Engineer: The binder covers a patch of strands and flanking loops, rich in aromatic side chains and prolines, on a DUF7734 domain-containing protein from an unclassified Picosynechococcus.

The target sequence is: MTHQSTDFSRLAKHLEAYTRKYAHEVLLLHLGHGEIEDQIIIFKGFSSSLMQPTDYNPDNPVLAEMPILRIDRLQSPYNPNQPIFLEQNLSLEQMQQYLSDADIC

The starting 92-residue minibinder is: SNGMIDIIPVFLKDMHDKLSLLLERVRKNGGKISPTTLSYFKSNKKVFEDLMKEYKINKKDKTKKEQKAIEKKAKEIRKIIKKLDKYEKANQ

How do they meet?

Analyst: Two binder helices lie across target strand residues I41, F43 and F46, while the binder's N-terminal loop and second helix meet the target loop around Y78 and P80. All structures and outcomes here are computed predictions, and experiments might show something different. Each mutant is compared with the parent sequence, the best design up to that point.

Engineer: Binder D6 rests against target P80, and binder N44 against target F46. Does D6→W + N44→W loosen the hold?

Analyst: Yes, the predicted hold is reduced, and no reliable bound arrangement emerges. Two tryptophans may be too bulky, but their effects can't be separated.

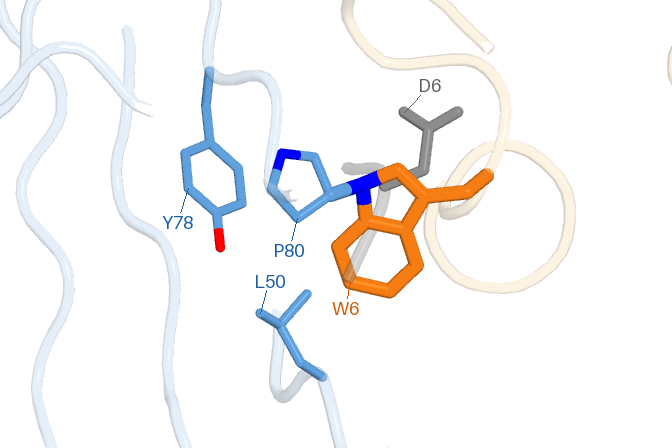
D6→W near target L50, Y78 and P80, with the old side chain gray, the new one orange and target residues blue. Throughout, dashed lines are the polar contacts of just the one model drawn; the text counts only contacts that most of the models share.

Engineer: Binder L21 and Y40, one on each helix, make no lasting target contact. Does L21→F + Y40→H improve binding, or is it a liability?

Analyst: It improves predicted binding, and both changes enter the parent sequence. F21 lies against target Y56, N57 and P58, while H40 touches P58 and hydrogen-bonds to target D59. Binder K18, L22 and R25 also gain contacts there. The pair probably helps by extending the interface over this loop.

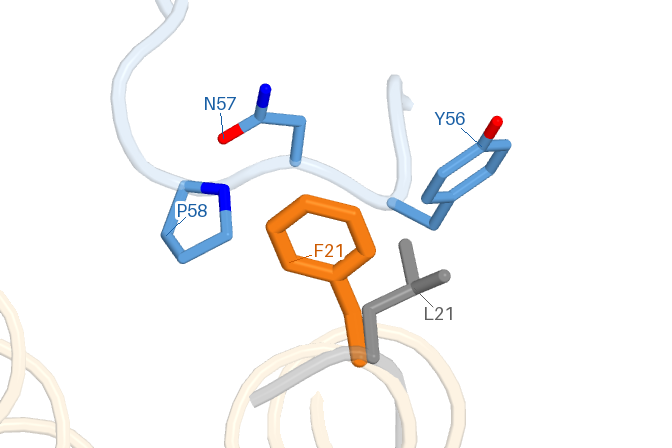
L21→F beside target Y56, N57 and P58.

Engineer: Binder I7, in the first helix, contacts target I41, F43 and Y78. How does I7→P change affinity?

Analyst: It is expected to lower it. Proline keeps I41 and Y78 but loses F43, and its rigid ring may distort the start of the helix.

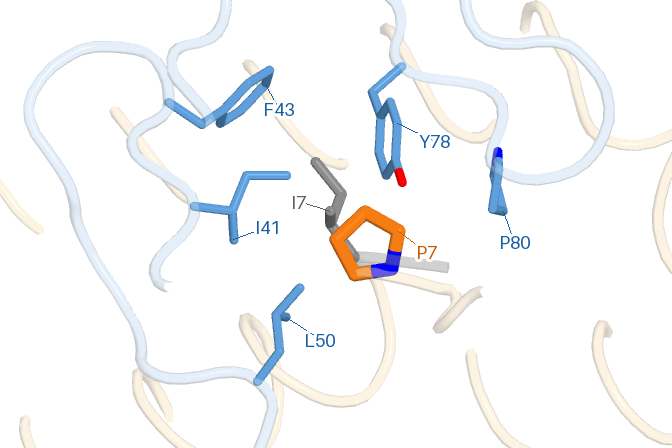
I7→P among target I41, F43 and Y78.

Engineer: Binder K18, in the same helix, lies along target Y56 and P58. Does K18→Y weaken the hold?

Analyst: Yes, the modelled hold is much weaker, with no dependable placement. A stiff ring may not fit where lysine's flexible chain does.

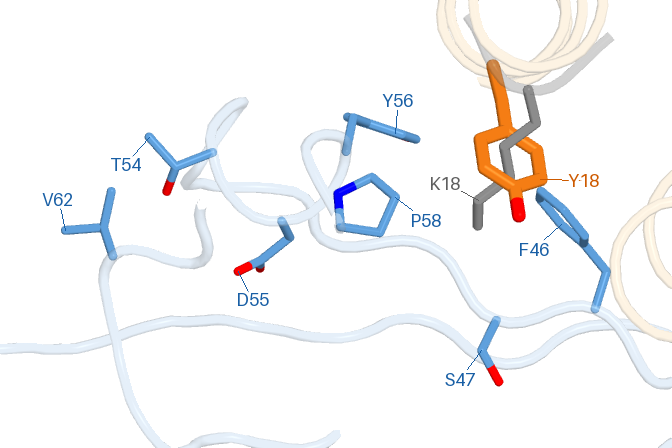
K18→Y near target F46, Y56 and P58.

Engineer: Binder F11, also in the first helix, covers target I41, F43, F46 and S48. Is F11→I a help or a liability?

Analyst: A large help to predicted binding, so it joins the parent sequence. I11 touches F43 and F46, binder D14 gains a hydrogen bond to target T54, and binder K18 reaches F46. The smaller side chain plausibly lets the helix settle better against the strands.

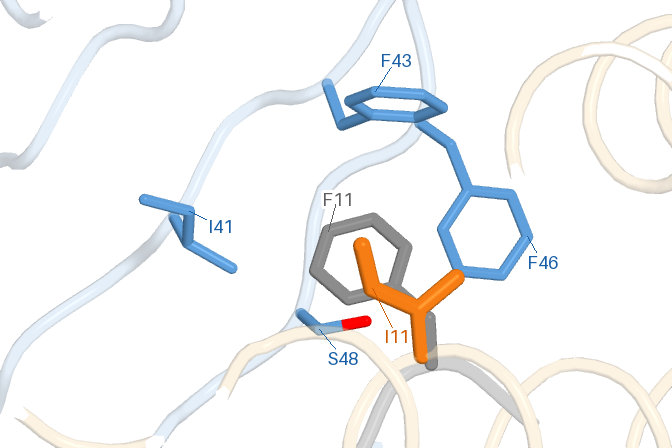
F11→I against target I41, F43, F46 and S48.

Engineer: Binder D6 touches target P80, and V47, in the binder's second helix, touches target F43 and F46. What does D6→T + V47→M do to affinity?

Analyst: Predicted affinity drops sharply, and the binder's position becomes uncertain. Methionine may crowd the phenylalanines, or threonine may unsettle the binder's loop.

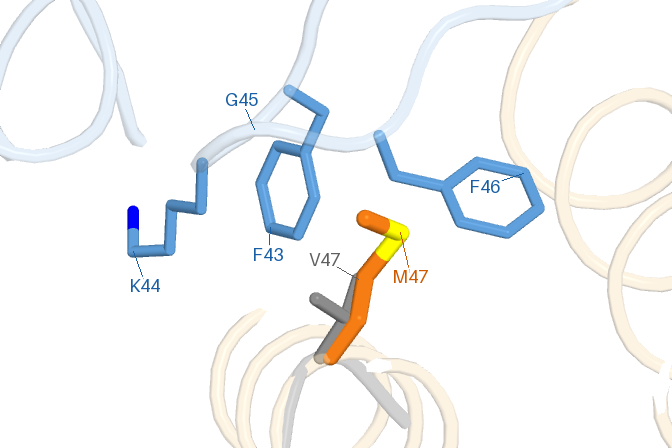
V47→M near target F43, K44 and F46.

Engineer: Binder I5 touches target L50 and bonds through its backbone to target Y78. Binder D14 touches target F46 and hydrogen-bonds to target S48 and T54. Does I5→V + D14→Y reduce the hold?

Analyst: Yes, the computed hold is greatly reduced, and the binder sits differently. V5 has no stable contact, and Y14 lies against target L50, Q52 and P53. Losing aspartate's hydrogen bonds may contribute, though neither change is seen alone.

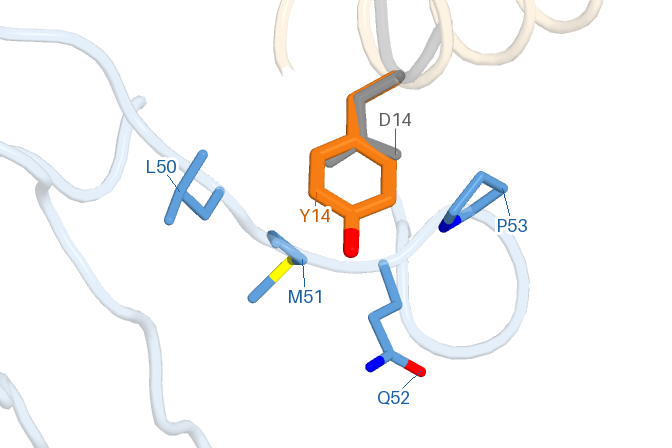
D14→Y with target L50, Q52 and P53.

Engineer: Binder D17, in the first helix, only grazes target Y56. Does D17→G help or hurt binding?

Analyst: Neither; it's predicted to be about neutral, and the parent sequence keeps D17. Glycine also just brushes Y56, suggesting this side chain adds little.

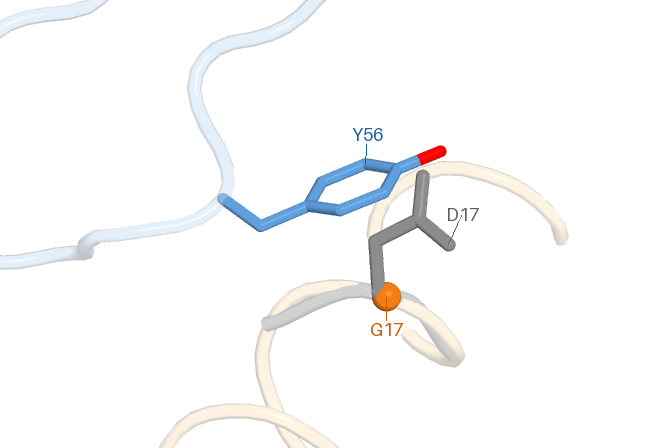
D17→G beside target Y56.

Engineer: Binder D61, in the second helix, hydrogen-bonds to target N79. Together with that grazing position, how does D17→E + D61→A affect affinity?

Analyst: It is expected to lower it greatly, leaving no trustworthy arrangement. Alanine cannot make the side-chain bond to N79, which is a plausible cause, but the longer glutamate could also interfere.

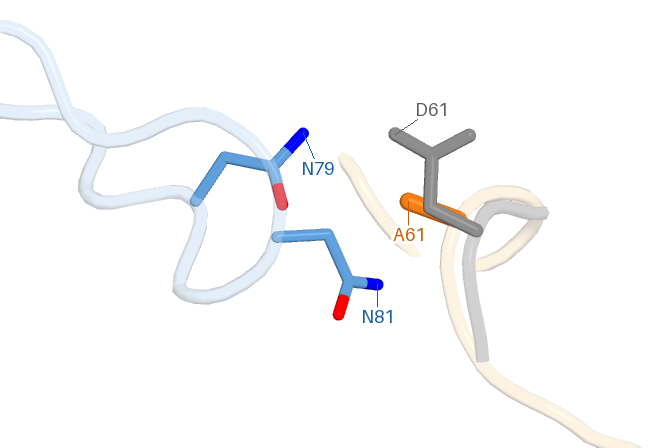
D61→A near target N79 and N81.

Engineer: In the current parent sequence, I7 touches target I41 and Y78. Does I7→M loosen the grip?

Analyst: Yes, the predicted grip is far looser. The binder has no well-defined placement, so no contacts are available to explain why.

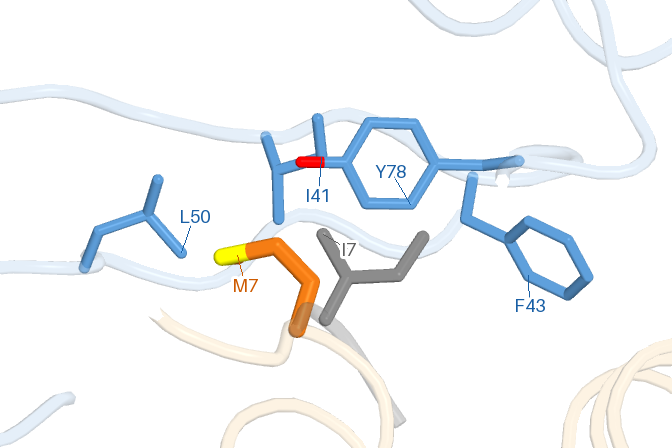
I7→M among target I41, F43 and Y78.

Engineer: Binder I5 meets target L50 and Y78, and binder I7 meets target I41 and Y78. Is I5→M + I7→L an improvement or a liability?

Analyst: A serious liability for modelled binding. L7 adds target F43, but M5 leaves L50 for target P80. Binder M4 loses its backbone hydrogen bond to P80, and binder D6 loses its contact there. Rearranging the binder's loop may cost more than the added packing returns.

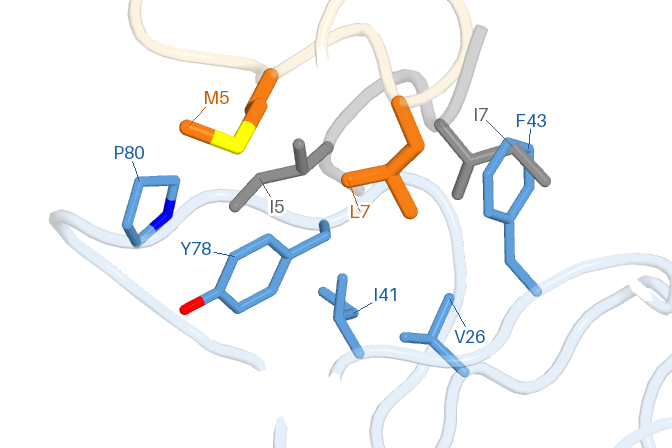
I5→M + I7→L with target I41, F43, Y78 and P80.

Engineer: In that loop, binder D6 leans on target P80. How does D6→Q alone alter affinity?

Analyst: Computed affinity falls steeply. Q6 hydrogen-bonds to target N81, but binder M4 loses target P83, F85 and its backbone bond to P80. Aspartate may help position the loop, which would also fit the mutants carrying tryptophan or threonine here.

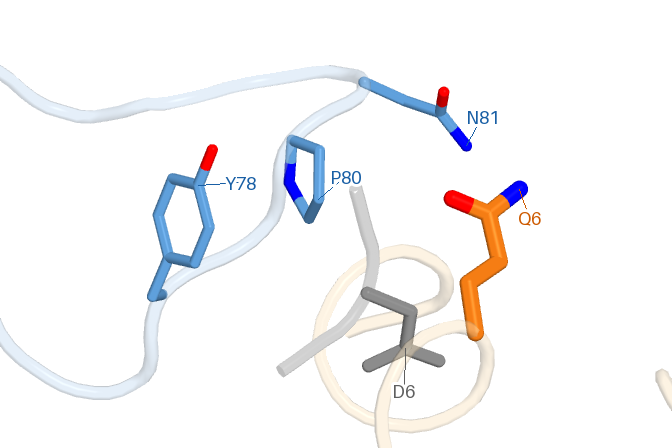
D6→Q near target Y78, P80 and N81.

Engineer: Binder L51, in the second helix, sits against target F43. Does L51→Y weaken the hold?

Analyst: Yes, the predicted hold is far weaker, with no convincing bound structure. Tyrosine is probably too large for the space beside F43.

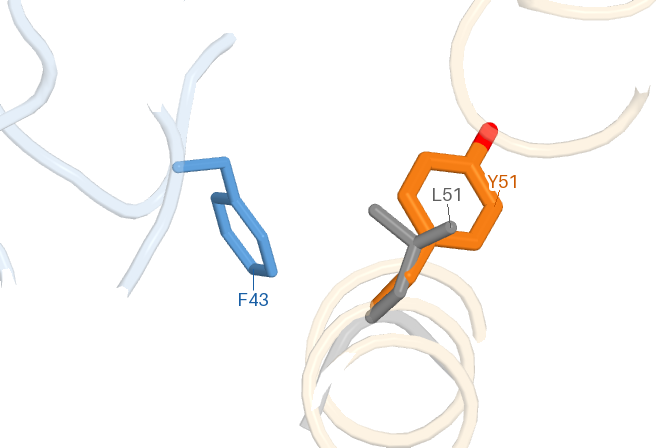
L51→Y beside target F43.

Engineer: Binder M4 nestles among target L74, Y78, P83 and F85, while binder I5 meets target L50 and Y78. Does M4→G + I5→L benefit binding or harm it?

Analyst: It harms predicted binding. L5 keeps isoleucine's contacts, whereas G4 retains only the backbone bond to target P80. Lost methionine packing is the likelier cause, though the pair doesn't isolate it.

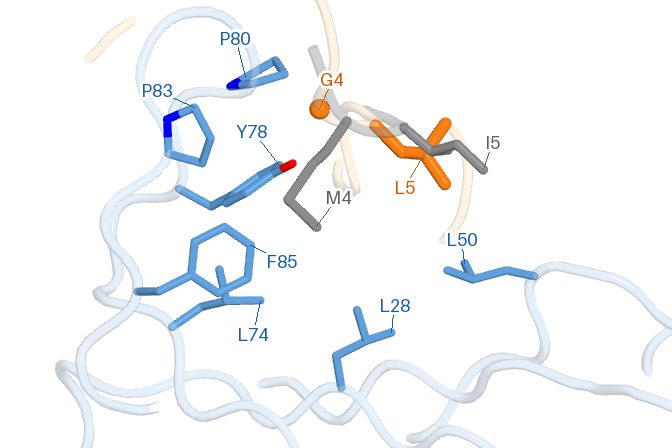
M4→G + I5→L with target L50, L74, Y78, P83 and F85.

Engineer: Binder I7 contacts target I41 and Y78, and L22, further along its helix, contacts target P58. What does I7→S + L22→K do to affinity?

Analyst: It is predicted to lower it a great deal. S7 keeps only Y78, K22 has no persistent contact, and the binder's loop loses contacts with target P80 and F85. Polar side chains probably suit these nonpolar spots poorly, though either change could dominate.

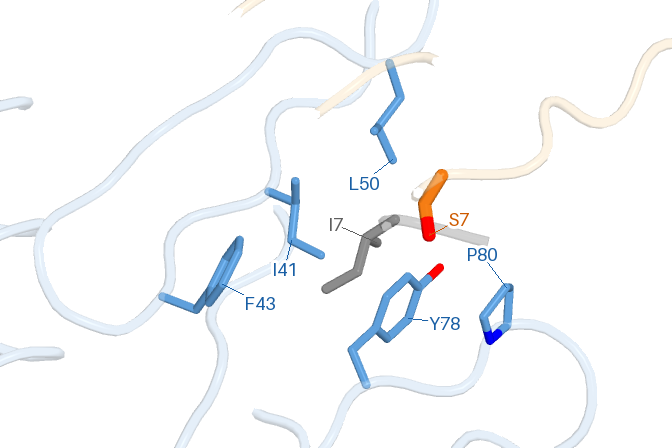
I7→S near target I41, Y78 and P80.

Engineer: Binder N44, in the second helix, touches target F46, and binder I7 still meets target I41 and Y78. Does I7→M + N44→F reduce the hold?

Analyst: No, the modelled hold becomes firmer, and both changes are kept. M7 touches target I41, F43 and Y78, while F44 spans target F46 and P58. Since I7→M alone fares badly in the same parent sequence, F44 makes the difference alongside M7, perhaps by linking the strand and loop patches. Whether it helps without M7 is unknown.

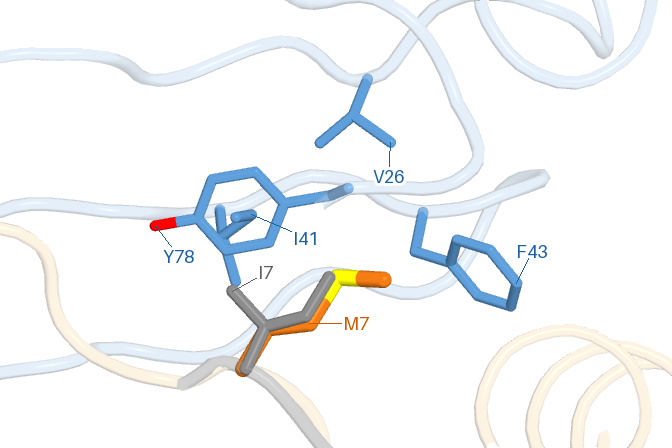
I7→M with target V26, I41, F43 and Y78.

Engineer: Which design ranks highest overall?

Analyst: The one carrying I7→M + F11→I + L21→F + Y40→H + N44→F. Its interface is confidently modelled, and its predicted binding is far better than the starting design's.

Its sequence is: SNGMIDMIPVILKDMHDKLSFLLERVRKNGGKISPTTLSHFKSFKKVFEDLMKEYKINKKDKTKKEQKAIEKKAKEIRKIIKKLDKYEKANQ

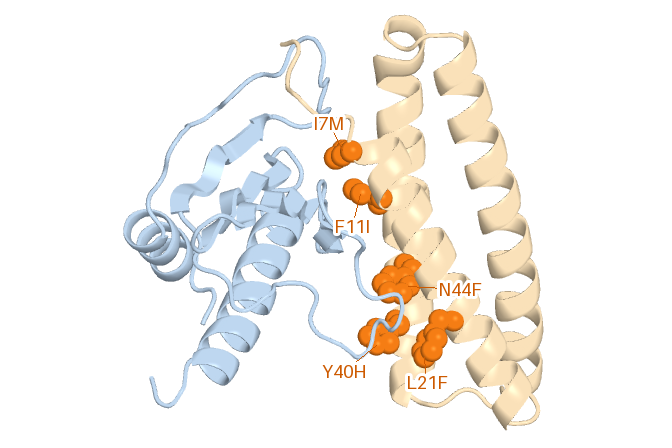
The whole final complex, with the target pale blue, the binder pale orange and side chains that differ from the start as orange spheres.

Engineer: What does this target want from a binder?

Analyst: The predictions favor moderately sized nonpolar side chains, binder I11, V47 and L51, over target F43 and F46. They favor binder F21 with H40, an aromatic ring and a hydrogen-bond partner, at the target loop from Y56 to D59, with flexible K18 nearby. At binder position 7 they prefer isoleucine, or methionine when aromatic F44 accompanies it. Around target Y78 and P80, they favor keeping the binder's nonpolar M4 and I5 and its short, acidic D6. Binder D14 and D61 supply hydrogen bonds that appear worth preserving.

They disfavor large rings at binder positions 11, 18 and 51, proline at 7, and changes that disturb the N-terminal loop, even when those add a contact elsewhere.